Computed binder swaps against a bacterial 2'-5' RNA ligase

The target was a 2'-5' RNA ligase from a bacterial candidate phylum, and the binder was a 66-residue miniprotein.

Target sequence: MAYLVVAYPKISEFDFNWIQEYRSKNDPRYFNVVKPHFTIVFATGDISQEEFIQEAKKQTENIQQFDFELNIATINQDDSKEYYHEFLVPEKGYAAIVKLHDKLYSGAFYKNLRFDIDFIPHVGIGNADDVQESKKRVDSLNAKSVSIIGKVDTLDILEYKDGKVSTIDQIKLLCQSPNTKNTPLSLQSA

Starting design: MEEFLEEMEDDYFRSSFRSAEDFDDFAEEYIRRFARNPDLRSSENMERLLEKLEDLREEFHELSRL

Modelled complex:
Amino acid sequence: MAYLVVAYPKISEFDFNWIQEYRSKNDPRYFNVVKPHFTIVFATGDISQEEFIQEAKKQTENIQQFDFELNIATINQDDSKEYYHEFLVPEKGYAAIVKLHDKLYSGAFYKNLRFDIDFIPHVGIGNADDVQESKKRVDSLNAKSVSIIGKVDTLDILEYKDGKVSTIDQIKLLCQSPNTKNTPLSLQSA
Amino acid sequence: MEEFLEEMEDDYFRSSFRSAEDFDDFAEEYIRRFARNPDLRSSENMERLLEKLEDLREEFHELSRL
């Protein structure tokens, strides 16, 4: 039994249906396990449910909602070396997701942070054992200039059990301040 | 043997691995503990140990990418 933190993005019904249709054909490993999402804290088995929920809420109490655009497709080899993930990656929202991930891994979850896997903000849309097939799919997506715009306003705390996930709690992120939207990094860091 | 495998699995669930190398070190340590125990050493028990370690390795990778 393990717990994770994900963002189920708020996107249009048209884009959600497009993703699900694509995944039904191309994502056999995850289509029946979980809906389209950004993973923020990966599945963690060595922390109790109560401690996991308390830590997730503590670390996110000051996190603001953010907008994103998924507009890049890429291949990522699984660390088992046995297959390839196919990701949609956000240009807009990339930094917000990285900062959220790093904030959540700055306390009790730090001991579970993988140092041998780079964190890449993504929505998984496919997987294949054959890298040539993954390359073909990713090139096709990029040639179409896929663009999926949405918002992250809520985090779900999931329980993973028996190959399935279910939401056990939710965290609503803070509403954006108009004055902090699109603030350059040089003005925020001191 | 059952007690050995249970202890290994309990230790796995209490461990925090930060890389595949950390898992490999864990697996190597339990292989060394097994090899040093003449009461456990047999080809049958080695096969059981390796099967259990492979099951844990698969779980470790699945949890890392979900």
């Amino acid at each position: 039994m393990a717990y994770l933190v994900v963002a189920y993005p708020k996107i249009s019904e048209f884009d959600f249906n497009w993703i699900q249709e694509y995944r039904s054909k191309n994502d056999p490993r995850y289509f029946n396990v979980v809906k389209p999402h950004f993973t923020i804290v990966f599945a963690t088995g060595d922390i109790s449910q109560e401690e996991f929920i308390q830590e997730a809420k503590k670390q996110t109490e000051n996190i603001q909602q953010f907008d994103f655009e998924l507009n890049i497709a890429t291949i990522n080899q699984d660390d088992s070396k046995e297959y390839y993930h196919e990701f949609l990656v956000p240009e807009k929202g990339y930094a917000a997701i990285v900062k959220l991930h790093d904030k959540l891994y700055s306390g009790a979850f730090y001991k579970n942070l993988r140092f041998d896997i780079d964190f890449i903000p993504h929505v998984g849309i496919g997987n294949a054992d054959d890298v040539q097939e993954s390359k073909k799919r990713v090139d096709s997506l990029n040639a179409k200039s896929v663009s999926i715009i949405g918002k992250v306003d809520t985090l779900d705390i999931l329980e993973y059990k028996d190959g399935k996930v279910s939401t056990i709690d939710q965290i609503k992120l803070l509403c954006q301040s108009p004055n902090t939207k699109n603030t350059p990094l040089s003005l925020q860091s001191a | 043997m059952e007690e050995f495998l249970e202890e290994m699995e309990d230790d796995y669930f209490r461990s925090s691995f930060r890389s595949a190398e950390d898992f490999d070190d864990f697996a190597e340590e339990y292989i060394r503990r097994f090899a040093r125990n003449p009461d456990l050493r047999s080809s049958e028990n080695m096969e059981r140990l390796l099967e259990k370690l492979e099951d844990l390795r698969e779980e470790f990778h699945e949890l890392s990418r979900l």

Every structure and binding effect described here was computed; none was measured in a laboratory.

Trial 1. The first trial made the single swap L66N in the starting design. The variant was predicted to weaken binding, so the starting design stayed as the working design. Leu66 is the binder's last residue, in the loop after its third helix. Its side chain packed against the target's Leu4, Tyr30 and Tyr160, while its backbone hydrogen-bonded to the target's His37 and Thr39. Asn66 could not be placed with confidence, so its own contacts are unknown. A likely reason for the loss is that a small polar side chain suits this largely nonpolar, aromatic patch less well than leucine does.

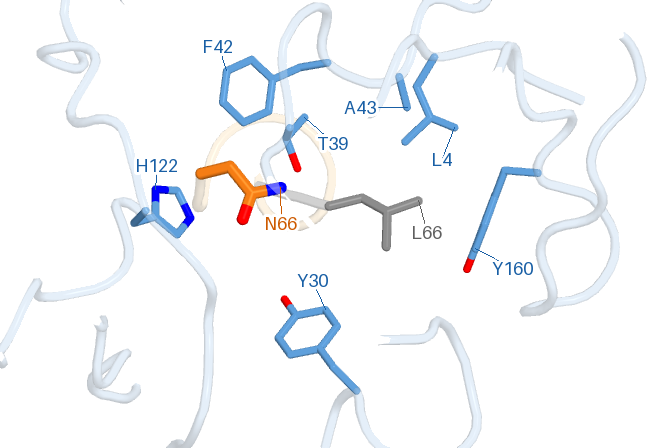
Close-up of L66N, with the variant laid onto the earlier design's pose: the old side chain is gray, the new one orange, and the target's residues, including Leu4, Tyr30, Thr39 and Tyr160, are blue. These views use one predicted model apiece and draw its polar contacts as dashes; the text counts only contacts that most of the models share.

Trial 2. Next came R18F, again a lone swap in the starting design. The model computed almost no change in binding, and the swap was not kept. Arg18 lies in the loop between the binder's first two helices. Its side chain hydrogen-bonded to the target's Tyr110, both side chain and backbone, and packed on Tyr110, Lys111 and Phe115; its backbone also paired with that of Phe115. Phe18 packed on Asn112 instead, and its backbone hydrogen-bonded to Arg114. Nearby, the binder's Ser19, Ala20 and Phe60 lost their listed contacts with the target, while Leu66 gained packing on Val34. The contacts do not show why such a large rearrangement came out neutral.

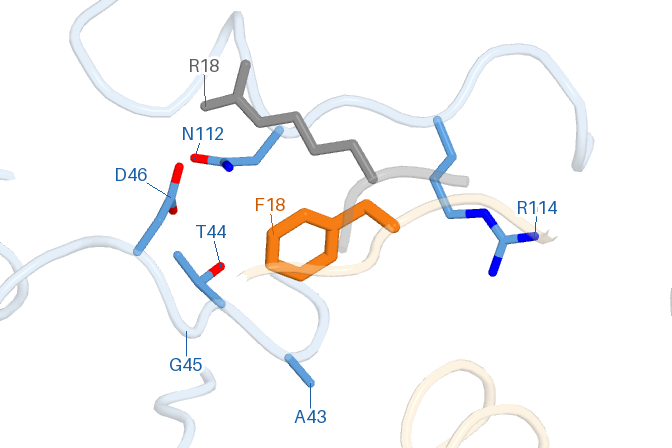
Close-up of R18F, with the old binder laid onto the new pose, showing target residues Asp46, Asn112 and Arg114 among others.

Trial 3. Three swaps were made together: S16N, S19G and L63I. The variant was about as likely to bind as the working design, by the model, and the working design was left unchanged. In the first loop, Ser16 had hydrogen-bonded to the target's Asp46 and packed on Lys111. Asn16 packed on Asp46 and hydrogen-bonded to Asn112 and the backbone of Lys111. Ser19 had packed on Asp116, whereas Gly19 made only marginal contact there. On the third helix, Ile63 kept the packing of Leu63 on the target's Ala43 and Tyr160 but lost a backbone pairing with Ala43. The new polar contacts of Asn16 may have offset losses elsewhere, though the trial cannot separate the three swaps.

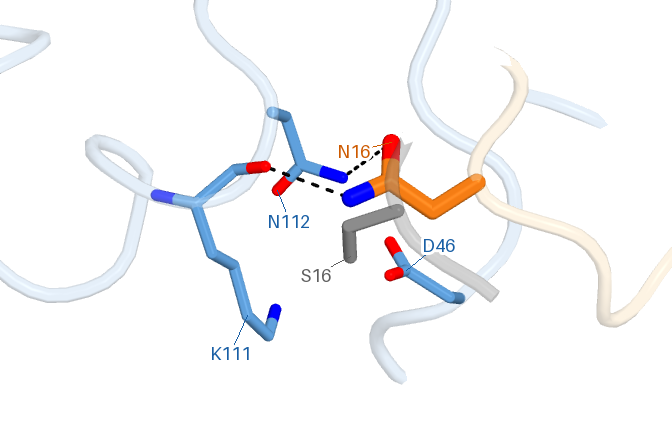
Close-up of S16N with the target's Asp46, Lys111 and Asn112.

Trial 4. This trial paired F60H with S64G, both on the binder's third helix. Predicted binding was essentially unchanged, and neither swap was carried forward. Phe60 had packed on the target's Arg114, and Ser64 had hydrogen-bonded to the same residue. His60 held no steady contact with the target, and Gly64, which has no side chain to offer, came only marginally near Phe42. Elsewhere the binder's Phe13 gained packing on Met1, Glu62 on Val33 and Leu66 on Val34. Those gains may have made up for the lost contacts with Arg114.

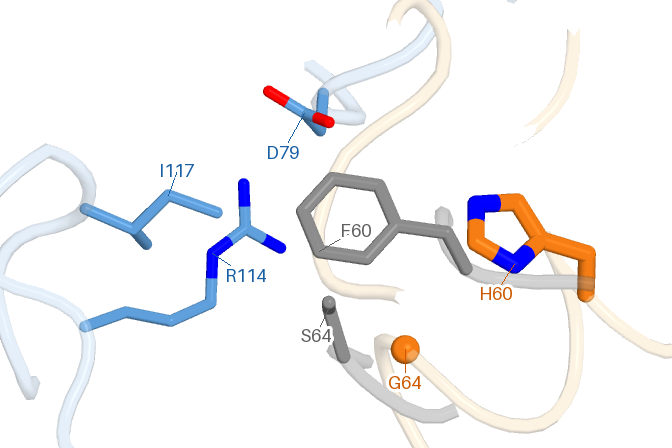
Close-up of S64G and F60H with the target's Asp79, Arg114 and Ile117.

Trial 5. Position 60 was changed again, this time alone, by F60Q. The swap was computed to be unfavorable, and Phe60 stayed. The aromatic side chain of Phe60 had packed on the target's Arg114; Gln60 had no reliable placement in the model. Losing the Arg114 contact is not a sufficient explanation, because the same contact disappeared in trials 2, 3 and 4 without a predicted penalty. The contacts leave this result unexplained.

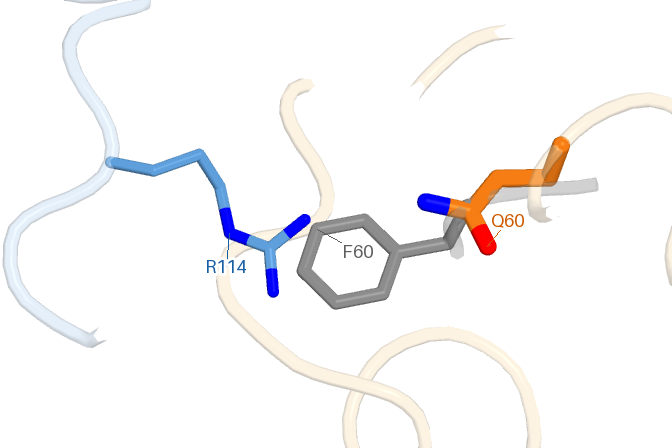
Close-up of F60Q with the target's Arg114.

Trial 6. F13S and A20V were introduced together. The pair was predicted to strengthen binding, and both swaps entered the working design. Position 13, on the binder's first helix, lay at the edge of the interface, with only slight contact to the target's Gly45 and Asp46 whether it was Phe or Ser. Position 20, at the second helix, kept its backbone hydrogen bond to Asp116 as either Ala or Val. Around them, the binder's His61 exchanged packing on Asp79 for a hydrogen bond to Asp78, and Ser64 and Arg65 each lost a hydrogen bond. The direct contacts hardly changed, so they do not account for the gain, nor does this trial say which swap produced it.

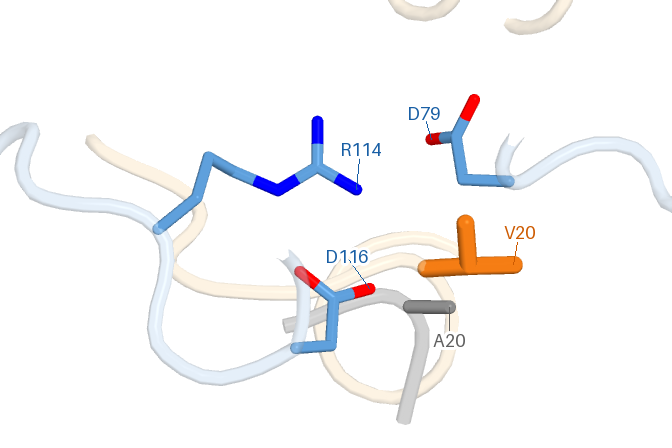
Close-up of A20V with the target's Asp79, Arg114 and Asp116.

Trial 7. The single swap S19R was made in the updated working design. By the model, the variant was neither more nor less likely to bind, and Ser19 was retained. In the first loop, Ser19 had packed on the target's Asp116. Arg19 kept that contact and added packing on Phe115, and Ser16 gained a hydrogen bond to Asn112. At the same time, the binder's Glu21 came close to Asp116, placing two negative charges near each other. That repulsion may have offset the attraction expected between Arg19 and Asp116.

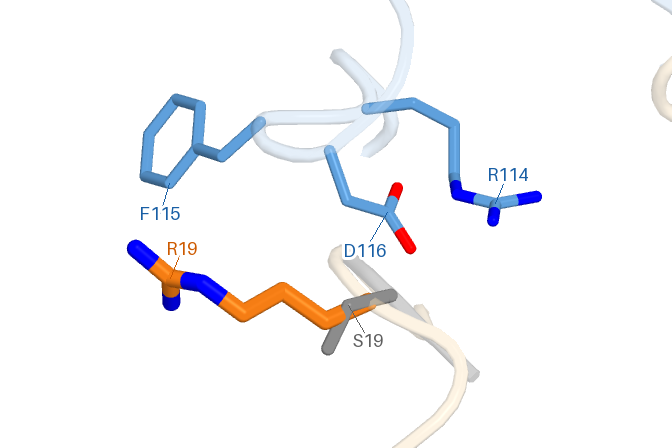
Close-up of S19R with the target's Arg114, Phe115 and Asp116.

Trial 8. R14N, F17D and L66Y were tried as a set. The model expected much weaker binding, and all three were dropped. Arg14 on the first helix and Phe17 in the following loop had only marginal contact with the target's Asp46 and Arg114, respectively. Leu66 was far more engaged, packing on Leu4 and Tyr160 and hydrogen-bonding through its backbone to His37 and Thr39. None of the three new side chains was placed confidently. One possible reason is that tyrosine was too bulky for the site that held Leu66, but the other two swaps may have contributed.

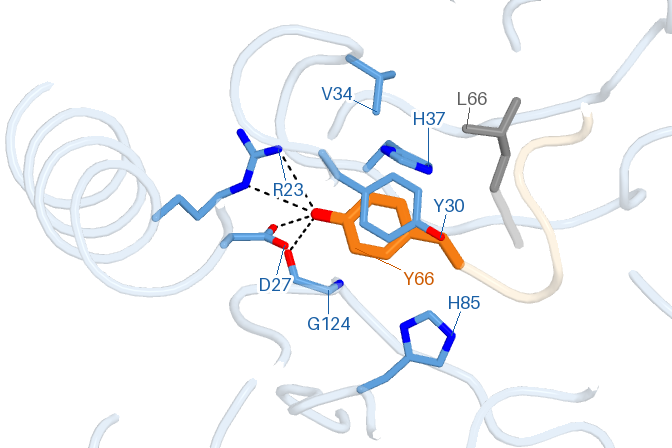
Close-up of L66Y with target residues including Tyr30, Val34, His37 and His85.

Trial 9. One swap, E62F, was made on the binder's third helix. It was predicted to strengthen binding by a large margin, and Phe62 joined the working design. Glu62 had hydrogen-bonded to the target's Tyr160 and packed on it. Phe62 kept the packing on Tyr160, added packing on Tyr30 and Val33, and hydrogen-bonded to Tyr30 through its backbone. Arg18 also gained hydrogen bonds to the backbones of Lys111 and Leu113, though it lost its packing on Tyr110. The likeliest reason is that a broad aromatic side chain suits a patch formed by two tyrosines and a valine better than a charged one does.

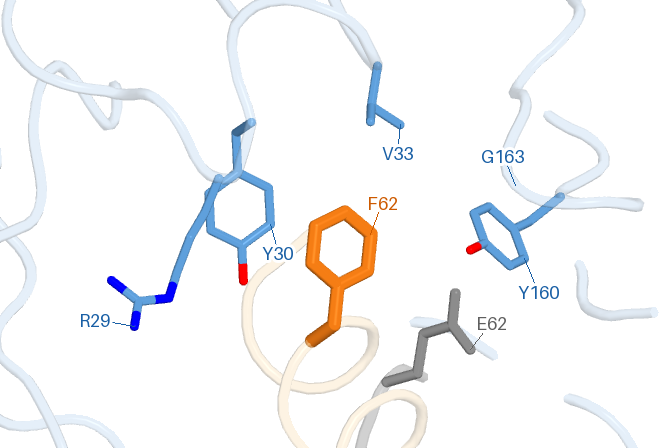
Close-up of E62F with target residues including Tyr30, Val33 and Tyr160.

Trial 10. S13F put the starting design's phenylalanine back at position 13, now alongside Val20 and Phe62. The result was level with the working design in predicted binding, and Ser13 remained. Both side chains only grazed the target, Ser13 near Met1 and Gly45 and Phe13 near those two and Asp46. With so little contact either way, a neutral result is unsurprising. It also hints that F13S was not the main source of the gain in trial 6, although the working design had changed since then.

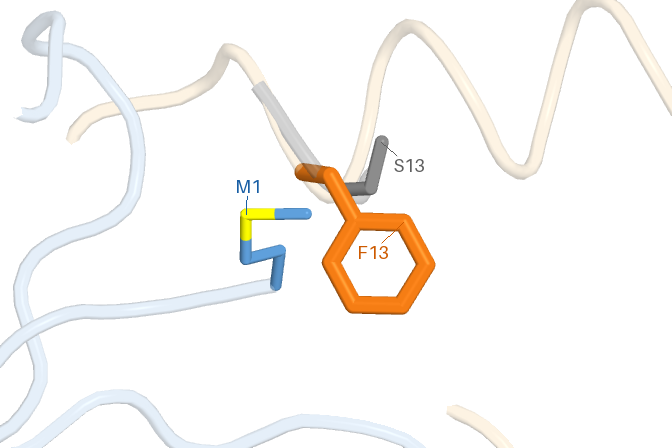
Close-up of S13F with the target's Met1.

Trial 11. R14A and R65Y were combined. The pair was computed to be neither favorable nor unfavorable, and the working design kept both arginines. Arg14 had made only peripheral contact, and Ala14 made even less. On the third helix, Arg65 had hydrogen-bonded to the target's Asn76 and the backbone of Gln77 and packed on His85. Tyr65 gave up the bond to Asn76, kept the one to Gln77 and added another to the backbone of Asp79, while packing on Asp78, Asp79, His85 and Ile117. Wider packing by an aromatic ring may have compensated for the loss of arginine's positive charge beside two aspartates.

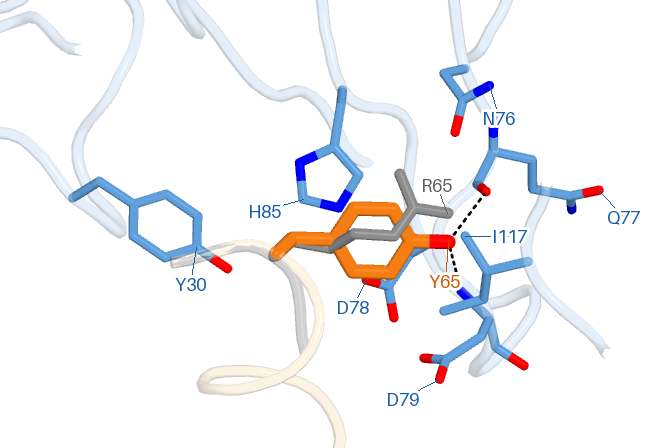
Close-up of R65Y with target residues including Asn76, Asp78, Asp79, His85 and Ile117.

Trial 12. R18K, F62A and L66H were changed at once. Binding was predicted to be far weaker, so none of the swaps was kept. Before the change, Arg18 hydrogen-bonded to the target's backbone at Tyr110, Lys111 and Leu113; Phe62 packed on Tyr30, Val33 and Tyr160; and Leu66 packed on Leu4, Tyr30, Val34 and Tyr160. All three replacements lacked a dependable position in the model. Removing nonpolar bulk at positions 62 and 66 together probably hurt, since both side chains packed against Tyr30 and Tyr160, but the share owed to each swap is unknown.

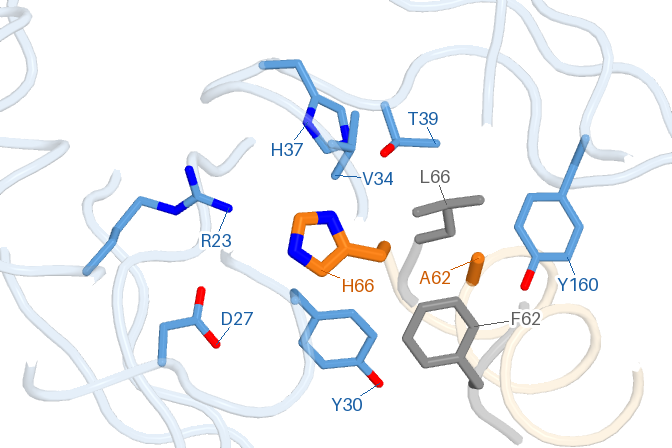
Close-up of L66H and F62A with target residues including Tyr30, Val34, Thr39 and Tyr160.

Trial 13. E59I, H61F and L63M were all placed on the third helix. The combination was less likely to bind, by the model, and the working design stood. Glu59 had made marginal contact with the target's Tyr160, and Ile59 made none that lasted. His61 had hydrogen-bonded to Asp79 and packed on Asp79 and Ser80; Phe61 kept the packing but not the hydrogen bond. Met63 preserved the contacts of Leu63 with Ala43 and Tyr160. Arg65 gained a salt bridge with Asp79, while Val20 lost its packing there. The loss of a polar partner for Asp79 at position 61 is a plausible reason, but not an isolated one.

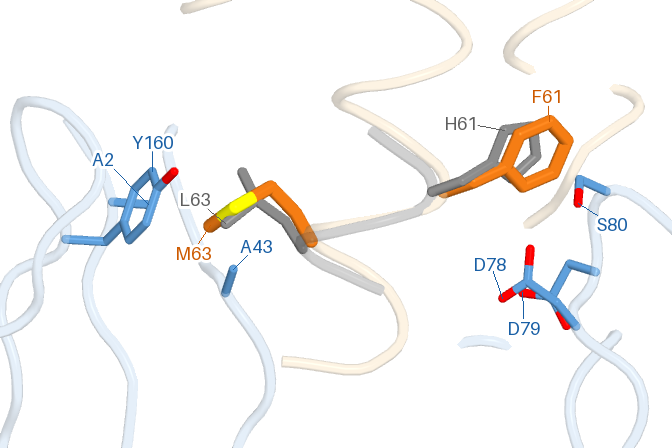
Close-up of H61F and L63M with target residues including Ala43, Asp79, Ser80 and Tyr160.

Trial 14. The swaps were R14K, R18A and F62I. Together they were computed to be strongly unfavorable, and all were discarded. Lys14 repeated the marginal contacts of Arg14. Ala18 kept only the backbone hydrogen bond to the target's Arg114, losing the side-chain bonds to the backbones of Tyr110, Lys111 and Leu113 and the packing on Lys111 and Phe115. Ile62 kept its backbone bond to Tyr30 and packed on Arg29 and Tyr30, but no longer on Val33 or Tyr160. The smaller side chains at 18 and 62 probably covered less of the target, and the trial does not show which mattered more.

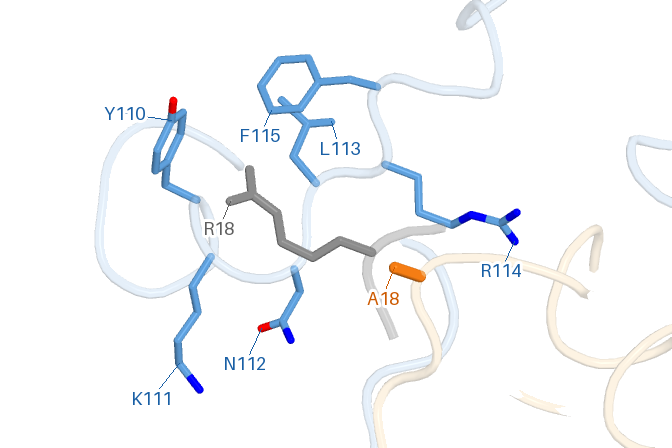
Close-up of R18A with target residues including Tyr110, Lys111, Leu113, Arg114 and Phe115.

Trial 15. Y12F, S13F and R65Y were introduced together. This set was predicted to strengthen binding, and it became the working design. Position 12, on the first helix, had no steady contact with the target before or after, and Phe13 again only skimmed the surface. Tyr65 replaced the hydrogen bonds of Arg65 to Asn76 and Gln77 with one to the backbone of Asp79, and packed on Asp78, Asp79, His85 and Ile117. Ser16 gained hydrogen bonds to Asp46 and the backbone of Gly45. The broader aromatic packing at 65 may have helped, but R65Y had been neutral alongside R14A and S13F neutral alone, so the gain cannot be assigned to one swap.

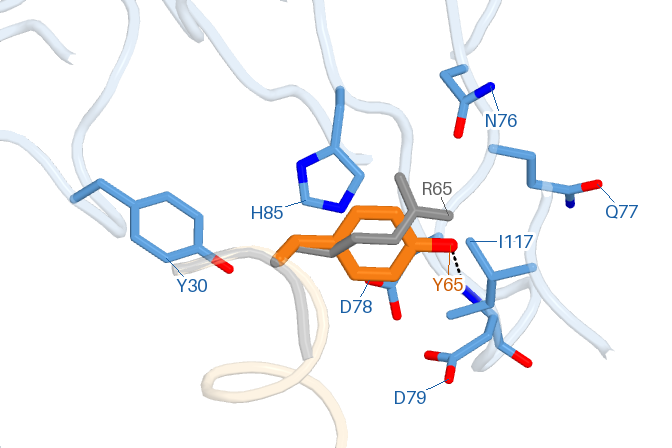
Close-up of R65Y with target residues including Asn76, Asp78, Asp79, His85 and Ile117.

The design from trial 15 was the overall best, and was predicted to bind far more strongly than the starting design. It differed from the start by Y12F, A20V, E62F and R65Y; position 13 had returned to phenylalanine.

Final design: MEEFLEEMEDDFFRSSFRSVEDFDDFAEEYIRRFARNPDLRSSENMERLLEKLEDLREEFHFLSYL

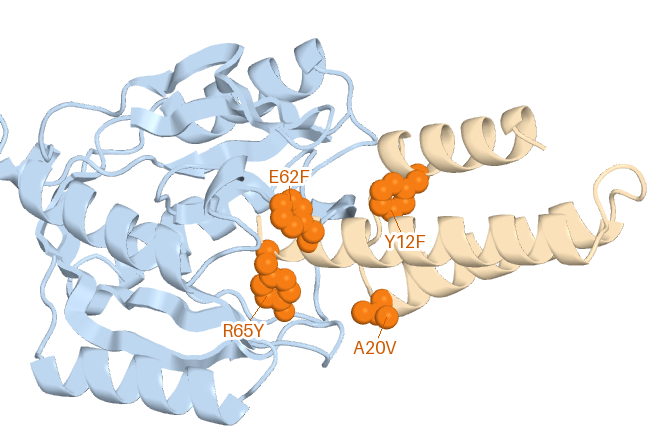
The whole final complex, with the target pale blue, the binder pale orange, and the side chains that differ from the start shown as orange spheres.

What this target wants from a binder

The predictions favored a nonpolar anchor at the end of the binder's third helix. Position 62 had the clearest case: phenylalanine, facing the target's Tyr30, Val33 and Tyr160, was strongly preferred to glutamate in a direct comparison. Alanine and isoleucine there appeared only in sets that fared far worse, which fits a need for aromatic bulk without proving it. At position 66, leucine was favored over asparagine; tyrosine and histidine also belonged to failing sets. Position 63 packed on Ala43 and Tyr160, and isoleucine was tolerated there in combination.

Beside this anchor, the target's Asp78 and Asp79 called for partners that tolerate acidic surroundings. Histidine at 61 could hydrogen-bond to Asp79, and losing that bond accompanied a weaker prediction, though with two other swaps. At 65, both arginine and tyrosine were workable, and tyrosine featured in the best design. Phenylalanine at 60 was favored over glutamine, for reasons the contacts do not settle.

The first loop was more forgiving. Small or polar residues at 16 and 19 suited the area around Asp46, Lys111 and Asp116, and arginine at 19 brought no predicted gain. Phenylalanine replaced Arg18 without predicted loss in the starting design, while lysine and alanine were tested there only alongside changes at 62. Valine at 20 came with a predicted gain, probably more its doing than that of the swap at 13, where serine and phenylalanine performed alike.

The predictions therefore advise against polar or undersized side chains facing Tyr30 and Tyr160, and against adding negative charge near Asp78, Asp79 and Asp116, a caution that rests on general chemistry more than on any direct trial.